Changes to a minibinder against a DUF4274 domain-containing protein from Winogradskyella

Target sequence: MEHSIWNEFLNSASQGELYHSLMASNWDDNEYLLDWLKENPKIDKAIILAAYWMSEPYFAKQFKNADEVEEKESWYSDDFDFTEDIEKRYCSGFYKLNELECDPKNIELREGYDKSADRTIIDSDLKRVREIPKVMFEKLNGKRIGPIDHTLYTNGLPNSYYRRIEELFERYEIE

Starting binder sequence: MTKKEIIKELVIEFMAYAVKISKADWSEKIKLKKELRKKFPKDVRKILFRAAKEILKDPKEKELVKKAVKK

Predicted starting complex, target first:
């Protein structure tokens, strides 16, 4: 039910709308969107690259592998798997479309609020045991997507779609 | 305290974490995410997120929660 409304949006959305959906997402409560983006080979590389840097890859690199994460910081296991999987897919050429701009040094998450891939900051405070692949730092040239208007989205979903989810829950409770 | 009041207080605490995380640098963000996830398991966070959406529909409640979270 809820997933069919998500699918309607996701299947009809432009790459720019998907970029904004990612930026408006609550990462602790949006596995469906994140998995859908990751598994779709037709997603613009810029969206995936932005998602990668939003996933805090410098923390993932403090761990040798998934078993070490489960042993030492099990709360992070799902995030680790996501981050490493999109990195692997990105590096192997799974995502081929690139119409959008993404500069890892200047990913704007919110108006006036950026996420930086600056290695100097990352290195000084992280106990990394693996390196982030060089390709993940390379800028993607393309159309710049402007900052998101967060008032138009609720947890990654445009408000018109979100209201339809709410209406479904209201009908279900009545019945 | 009623169930409704308890849920509202949990929502306020949950949202305070979300706000702090969104503004934190990388090292503090990891620390806050760890604290949040240990305190509120995944299924609980989903419930609190939905509860927050319900509470924020009422403009009076939204303003009260914003003030409480900001503290």
């Amino acid at each position: 039910m809820e997933h069919s409304i998500w699918n309607e949006f996701l299947n009809s959305a432009s790459q720019g709308e998907l970029y904004h959906s990612l930026m408006a997402s609550n990462w602790d409560d949006n596995e469906y969107l994140l998995d859908w983006l990751k598994e779709n080979p037709k997603i613009d590389k810029a969206i995936i690259l932005a998602a990668y840097w939003m996933s805090e890859p410098y923390f993932a690199k403090q761990f040798k592998n998934a078993d070490e994460v489960e042993e030492k910081e099990s709360w992070y296991s799902d995030d680790f798997d996501f981050t490493e999987d999109i990195e692997k897919r990105y590096c192997s050429g799974f995502y081929k479309l690139n119409e959008l701009e993404c500069d890892p040094k200047n990913i704007e998450l919110r108006e006036g609020y950026d996420k930086s891939a600056d290695r100097t900051i990352i290195d000084s405070d992280l106990k990394r045991v693996r390196e982030i692949p060089k390709v993940m730092f390379e800028k993607l040239n393309g159309k710049r997507i402007g900052p998101i208007d967060h008032t138009l989205y609720t947890n990654g979903l445009p408000n018109s779609y979100y209201r339809r989810i709410e209406e479904l829950f209201e009908r279900y409770e009545i019945e | 305290m009623t169930k409704k009041e308890i849920i509202k207080e949990l929502v306020i605490e949950f949202m305070a974490y979300a706000v702090k995380i969104s503004k934190a640098d990388w090292s503090e963000k990891i620390k806050l995410k760890k604290e949040l996830r240990k305190k509120f398991p995944k299924d609980v966070r989903k419930i609190l997120f939905r509860a927050a959406k319900e509470i924020l529909k009422d403009p009076k409640e939204k303003e009260l929660v914003k003030k409480a979270v900001k503290k």

All structures and effects on binding described here are computed predictions, not measurements.

1. What do K34D, R45L, R50V and K57R do to the starting binder? Prediction: They impair binding, and the candidate cannot be placed reliably on the target. Originally, binder K34, R50 and K57 form salt bridges with target E73, E2 and E166, while R45 grazes target D28. Three positive charges disappear and one site turns negative, which probably suits this acidic surface poorly. The starting design remains the current lead.

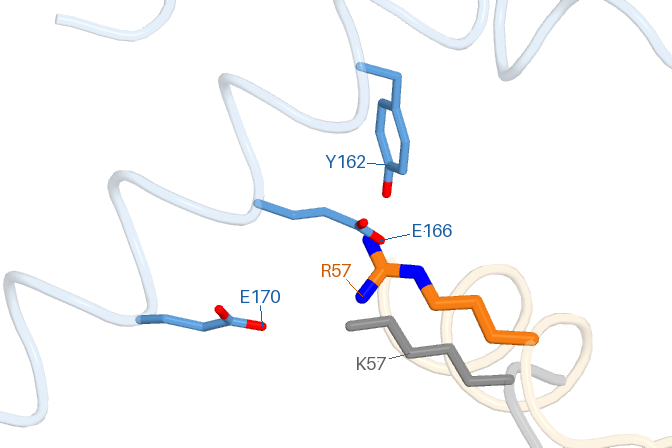
K57R near target Y162, E166 and E170, overlaid on the earlier pose, with the old side chain gray, the new one orange and target residues blue. Each close-up shows one of several predicted models, with close polar atoms joined by dashes; a bond that most other predictions lack is treated as absent in the text.

2. How does a candidate with I30L, K42R, K46E and K57R fare? Prediction: It is a poorer predicted binder, with no dependable placement. In the current lead, I30 rests against target E56, F59 and W75. Three changes are conservative, but K46E puts an acid near target D29 and E31. Repulsion there is plausible, though untested alone.

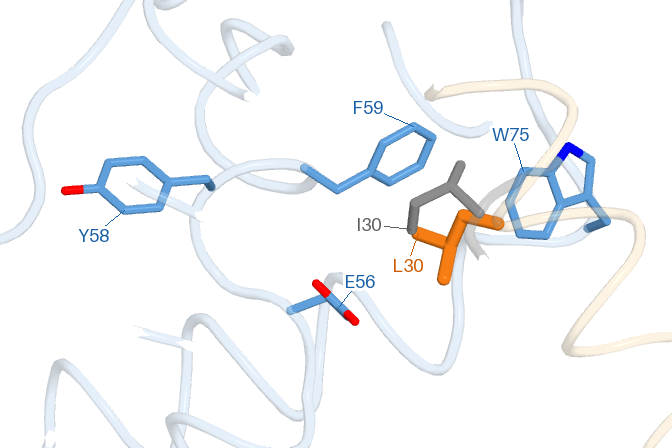
I30L with target E56, Y58, F59 and W75.

3. What follows from K34T, R37Q and K42E? Prediction: Binding is diminished, and the binder's position becomes uncertain. K34 pairs with target E73, R37 with D28 and D79, and K42 with E31 and D78. None of the replacements can keep these salt bridges, which likely explains the setback.

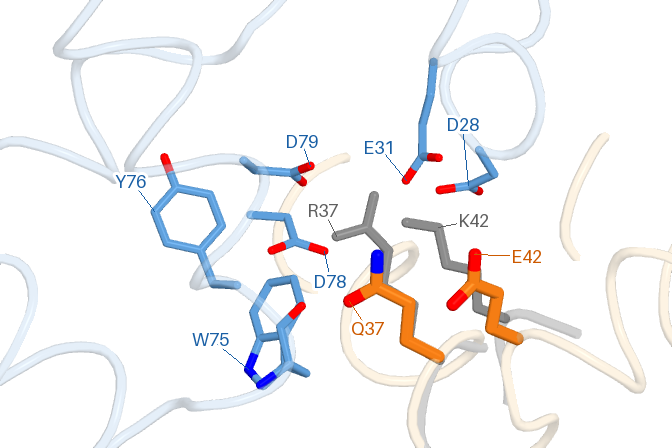
K42E and R37Q overlaid on the earlier pose, near target D28, E31, W75, D78 and D79.

4. What is the effect of K23N, W26Y, F49Y and K53R? Prediction: Together they improve binding, and this candidate becomes the current lead. Binder W26 lay against target Y58 and L126; Y26 meets E56, D123 and L126. Y49 keeps the contact with target N26 and adds D29 and a hydrogen bond to D28. R53 trades target T154 for a salt bridge with D29 and a hydrogen bond to Y162, while N23 loses a faint contact with Y113. The new polar bonds may account for the gain.

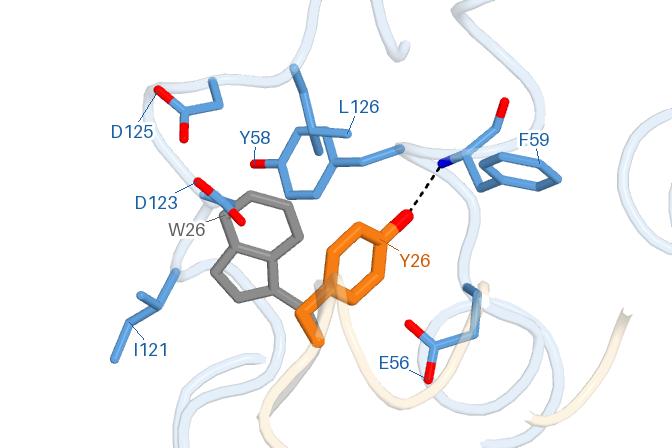
W26Y among target E56, Y58, F59, D123 and L126.

5. And L10D, L36A and A51E? Prediction: These changes stabilize the complex and are carried forward. Binder positions 10 and 51 make no lasting target contact before or after. Position 36 shifts from brushing target D28 to brushing W27, and binder F14, I21 and K33 now settle against W27. The smaller alanine may make room for that ring.

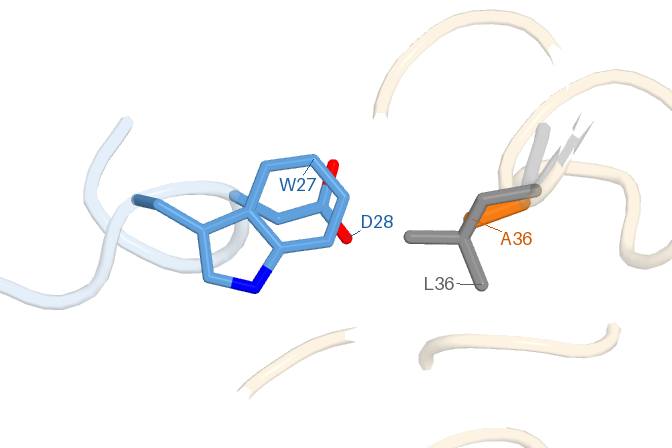
L36A beside target W27 and D28.

6. How do V11A and F14L, both in the binder's first helix, affect the complex? Prediction: They boost binding, giving a new current lead. Neither new side chain holds a target contact. The binder shifts: position 14, I21 and K33 leave target W27, and K33 loses a salt bridge with E56. Meanwhile binder K29, R53 and K57 gain salt bridges with target E56, D29 and E166. The benefit seems indirect, arising from the new seating.

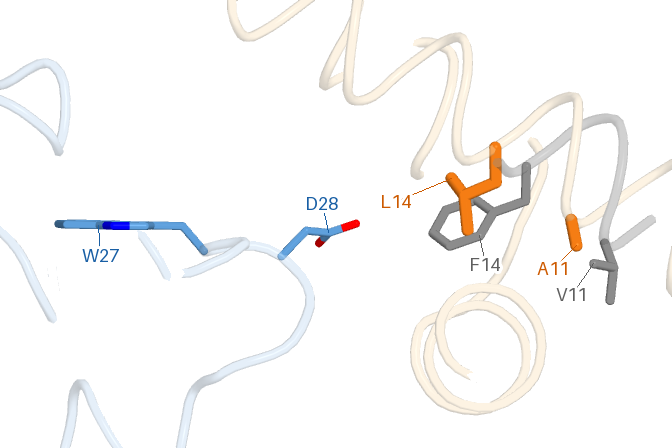
F14L and V11A with target W27 and D28.

7. What happens with N23Y, Y26L, I30K and K42I? Prediction: Binding is greatly impaired, and no trustworthy arrangement emerges. In the current lead, Y26 hydrogen-bonds to the backbone of target F59, which leucine's side chain cannot do. I30K puts a charge where isoleucine met target F59 and W75, and K42I removes two salt bridges. Any of these could contribute.

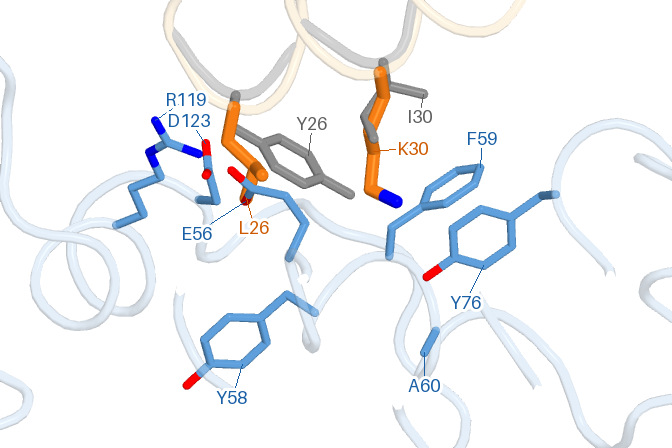
Y26L and I30K overlaid on the earlier pose, near target E56, Y58, F59 and Y76.

8. What about S22L and Y49F? Prediction: The candidate is a much poorer predicted binder, without a reliable placement. Phenylalanine lacks the hydroxyl with which Y49 can bond to target D28, and leucine adds bulk where S22 skims target R110. The starting design docked with F49, so the lost hydroxyl may not be the whole explanation.

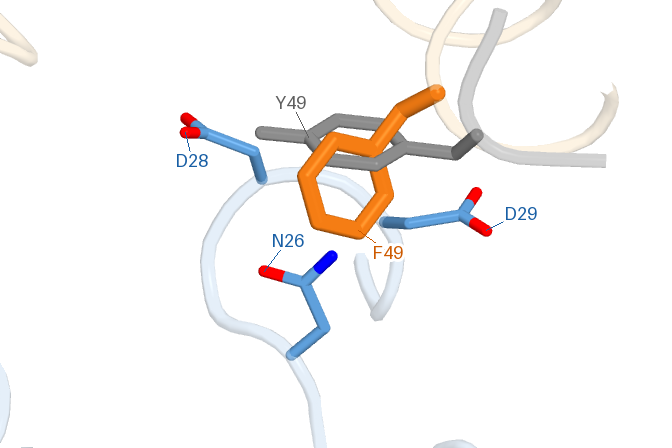
Y49F beside target N26, D28 and D29.

9. Where do Y26H, K34E, R45H and E54K leave the design? Prediction: They strongly destabilize the complex, leaving its geometry unresolved. K34E sets an acid opposite target E73, R45H gives up a salt bridge with D28, and histidine may not reach the F59 backbone as Y26 does. E54K removes a negative charge near target E166, but any benefit appears outweighed.

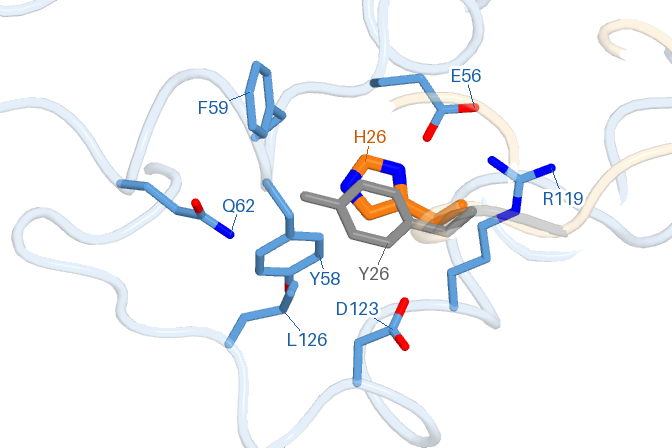
Y26H overlaid on the earlier pose, near target E56, Y58, F59 and L126.

10. What comes of Y26R and R37L? Prediction: Binding is sharply diminished, with no convincing docked position. Arginine replaces the ring that lies against target E56, F59 and L126. Leucine cannot reproduce R37's salt bridges with target D28 and D79 or its hydrogen bond to the W75 backbone. Moving a positive charge between these sites apparently does not compensate.

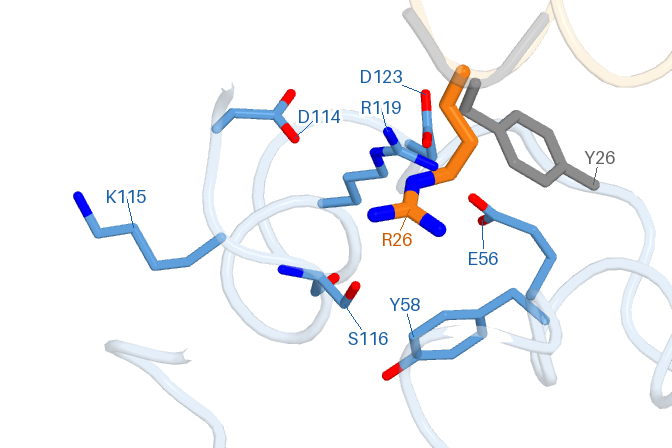
Y26R overlaid on the earlier pose, near target E56, Y58, R119 and D123.

11. How does the binder respond to S22P, A24G, K29Y and R50E? Prediction: It becomes a far poorer predicted binder, and it shifts on the target. Y29 still touches target E56 but cannot form lysine's salt bridge. E50 loses arginine's contacts with target E2 and F169, and P22 and G24 make no lasting contact. Binder K33 gains a salt bridge with target D79 and R53 reaches T154, seemingly too little to offset the losses.

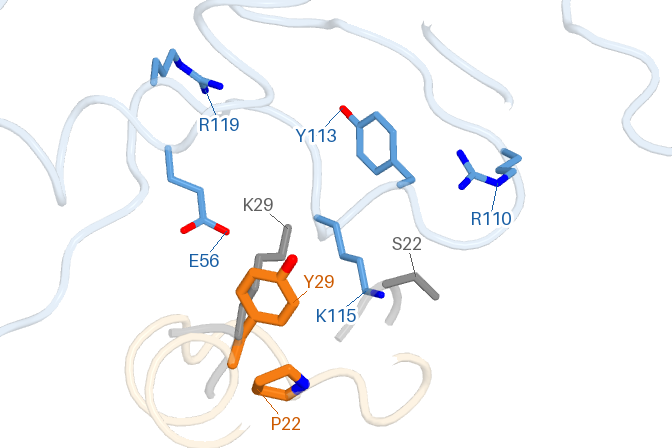
K29Y and S22P with target E56, R110, Y113 and R119.

12. What do D25S, K29A, R45K and E54K bring? Prediction: They markedly impair binding. K45 preserves the salt bridge with target D28, binder K46 gains one with E2, and S25 and K54 have no steady partners. However, A29 loses the bridge to target E56, and binder Y26 loses both its contact and its hydrogen bond with F59. A loosened start of the second helix is a likely cause.

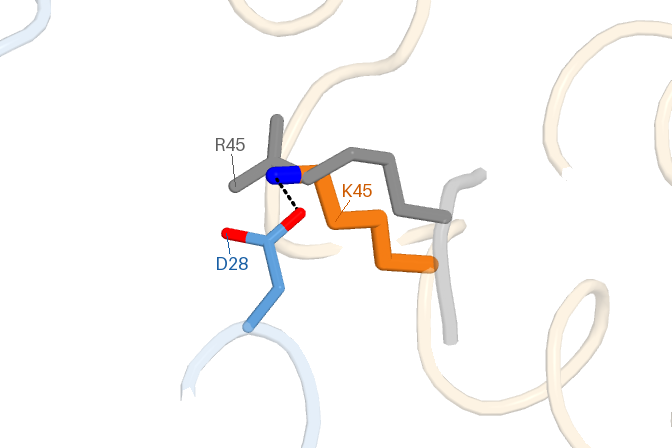
R45K beside target D28.

13. What is the result of Y26W, I30M and K33R? Prediction: Binding is essentially unchanged, and the current lead is kept. W26 retains target F59 and L126 and adds D123, but loses E56 and the backbone hydrogen bond. M30 keeps target F59 and W75 while reaching E56 and Y76, and R33 lies against W75 as lysine did. Each change preserves the side chain's general character, which may explain the tolerance.

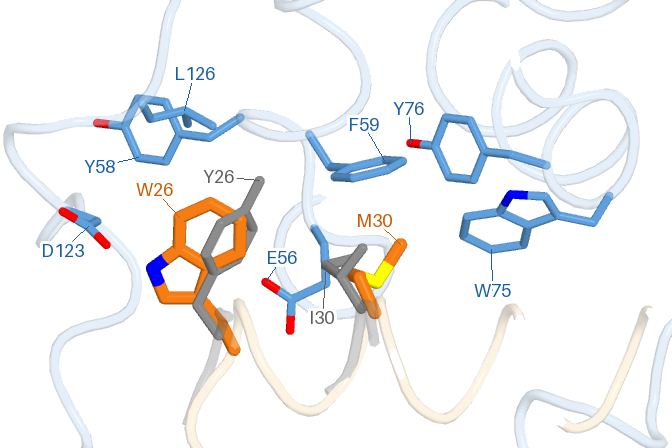
Y26W and I30M among target E56, F59, W75, Y76, D123 and L126.

14. How do K29L and K33M play out? Prediction: They severely destabilize the complex, and the binder finds no dependable position. K29 pairs with target E56, despite lying near the positive R119, and K33 rests against target W75. Both replacements keep a hydrocarbon stretch but drop the charge, suggesting that nonpolar contact alone is insufficient here.

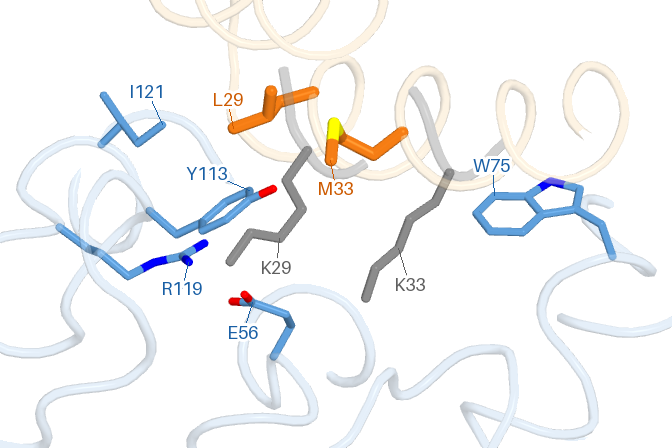
K29L and K33M with target E56, W75 and R119.

15. What happens with N23D, K29T and K34I? Prediction: Binding is greatly diminished. D23 stays in faint contact with target Y113, T29 only brushes E56, and I34 still lies against W75. The lysines' salt bridges to target E56 and E73 are both gone, which probably drives the decline.

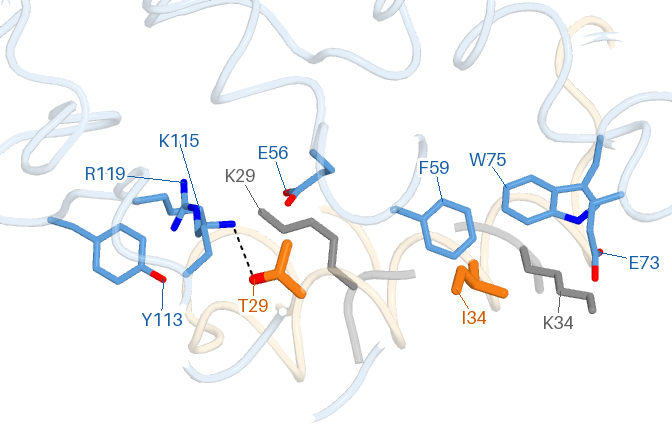
K29T and K34I with target E56, F59, E73 and W75.

The best design overall is candidate 6, a far better predicted binder than the start, with a confidently modelled interface. It carries L10D, V11A, F14L, K23N, W26Y, L36A, F49Y, A51E and K53R.

Final binder sequence: MTKKEIIKEDAIELMAYAVKISNADYSEKIKLKKEARKKFPKDVRKILYREAREILKDPKEKELVKKAVKK

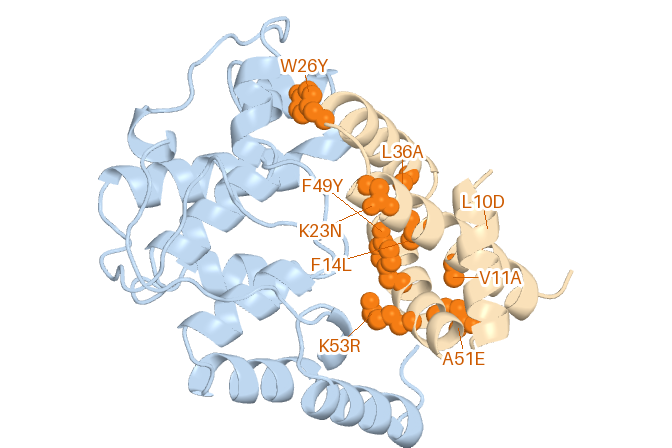
The final complex, with the target pale blue, the binder pale orange and the changed side chains as orange spheres.

What does this target want from a binder? Since changes always came in groups, the roles of single positions are inferred. The predictions favor positive side chains along the binder's second and third helices, matched to target acids: K29 to E56, K34 to E73, R37 to D28 and D79, K42 to E31 and D78, R45 to D28, R50 to E2, R53 to D29, and K57 to E166.

They also favor a large aromatic residue at binder position 26, against target F59 and L126, and isoleucine or methionine at 30, against F59 and W75. Lysine or arginine suits position 33, beside target W75, and tyrosine suits 49, where it can bond to target D28. Smaller side chains at binder positions 11, 14 and 36 accompany predicted gains, perhaps by adjusting the fit.

The main thing to avoid is neutralizing or reversing the interface's positive charges. Every candidate that replaces binder K29, K34, R37, K42 or R50 with a neutral or acidic residue is a poorer predicted binder.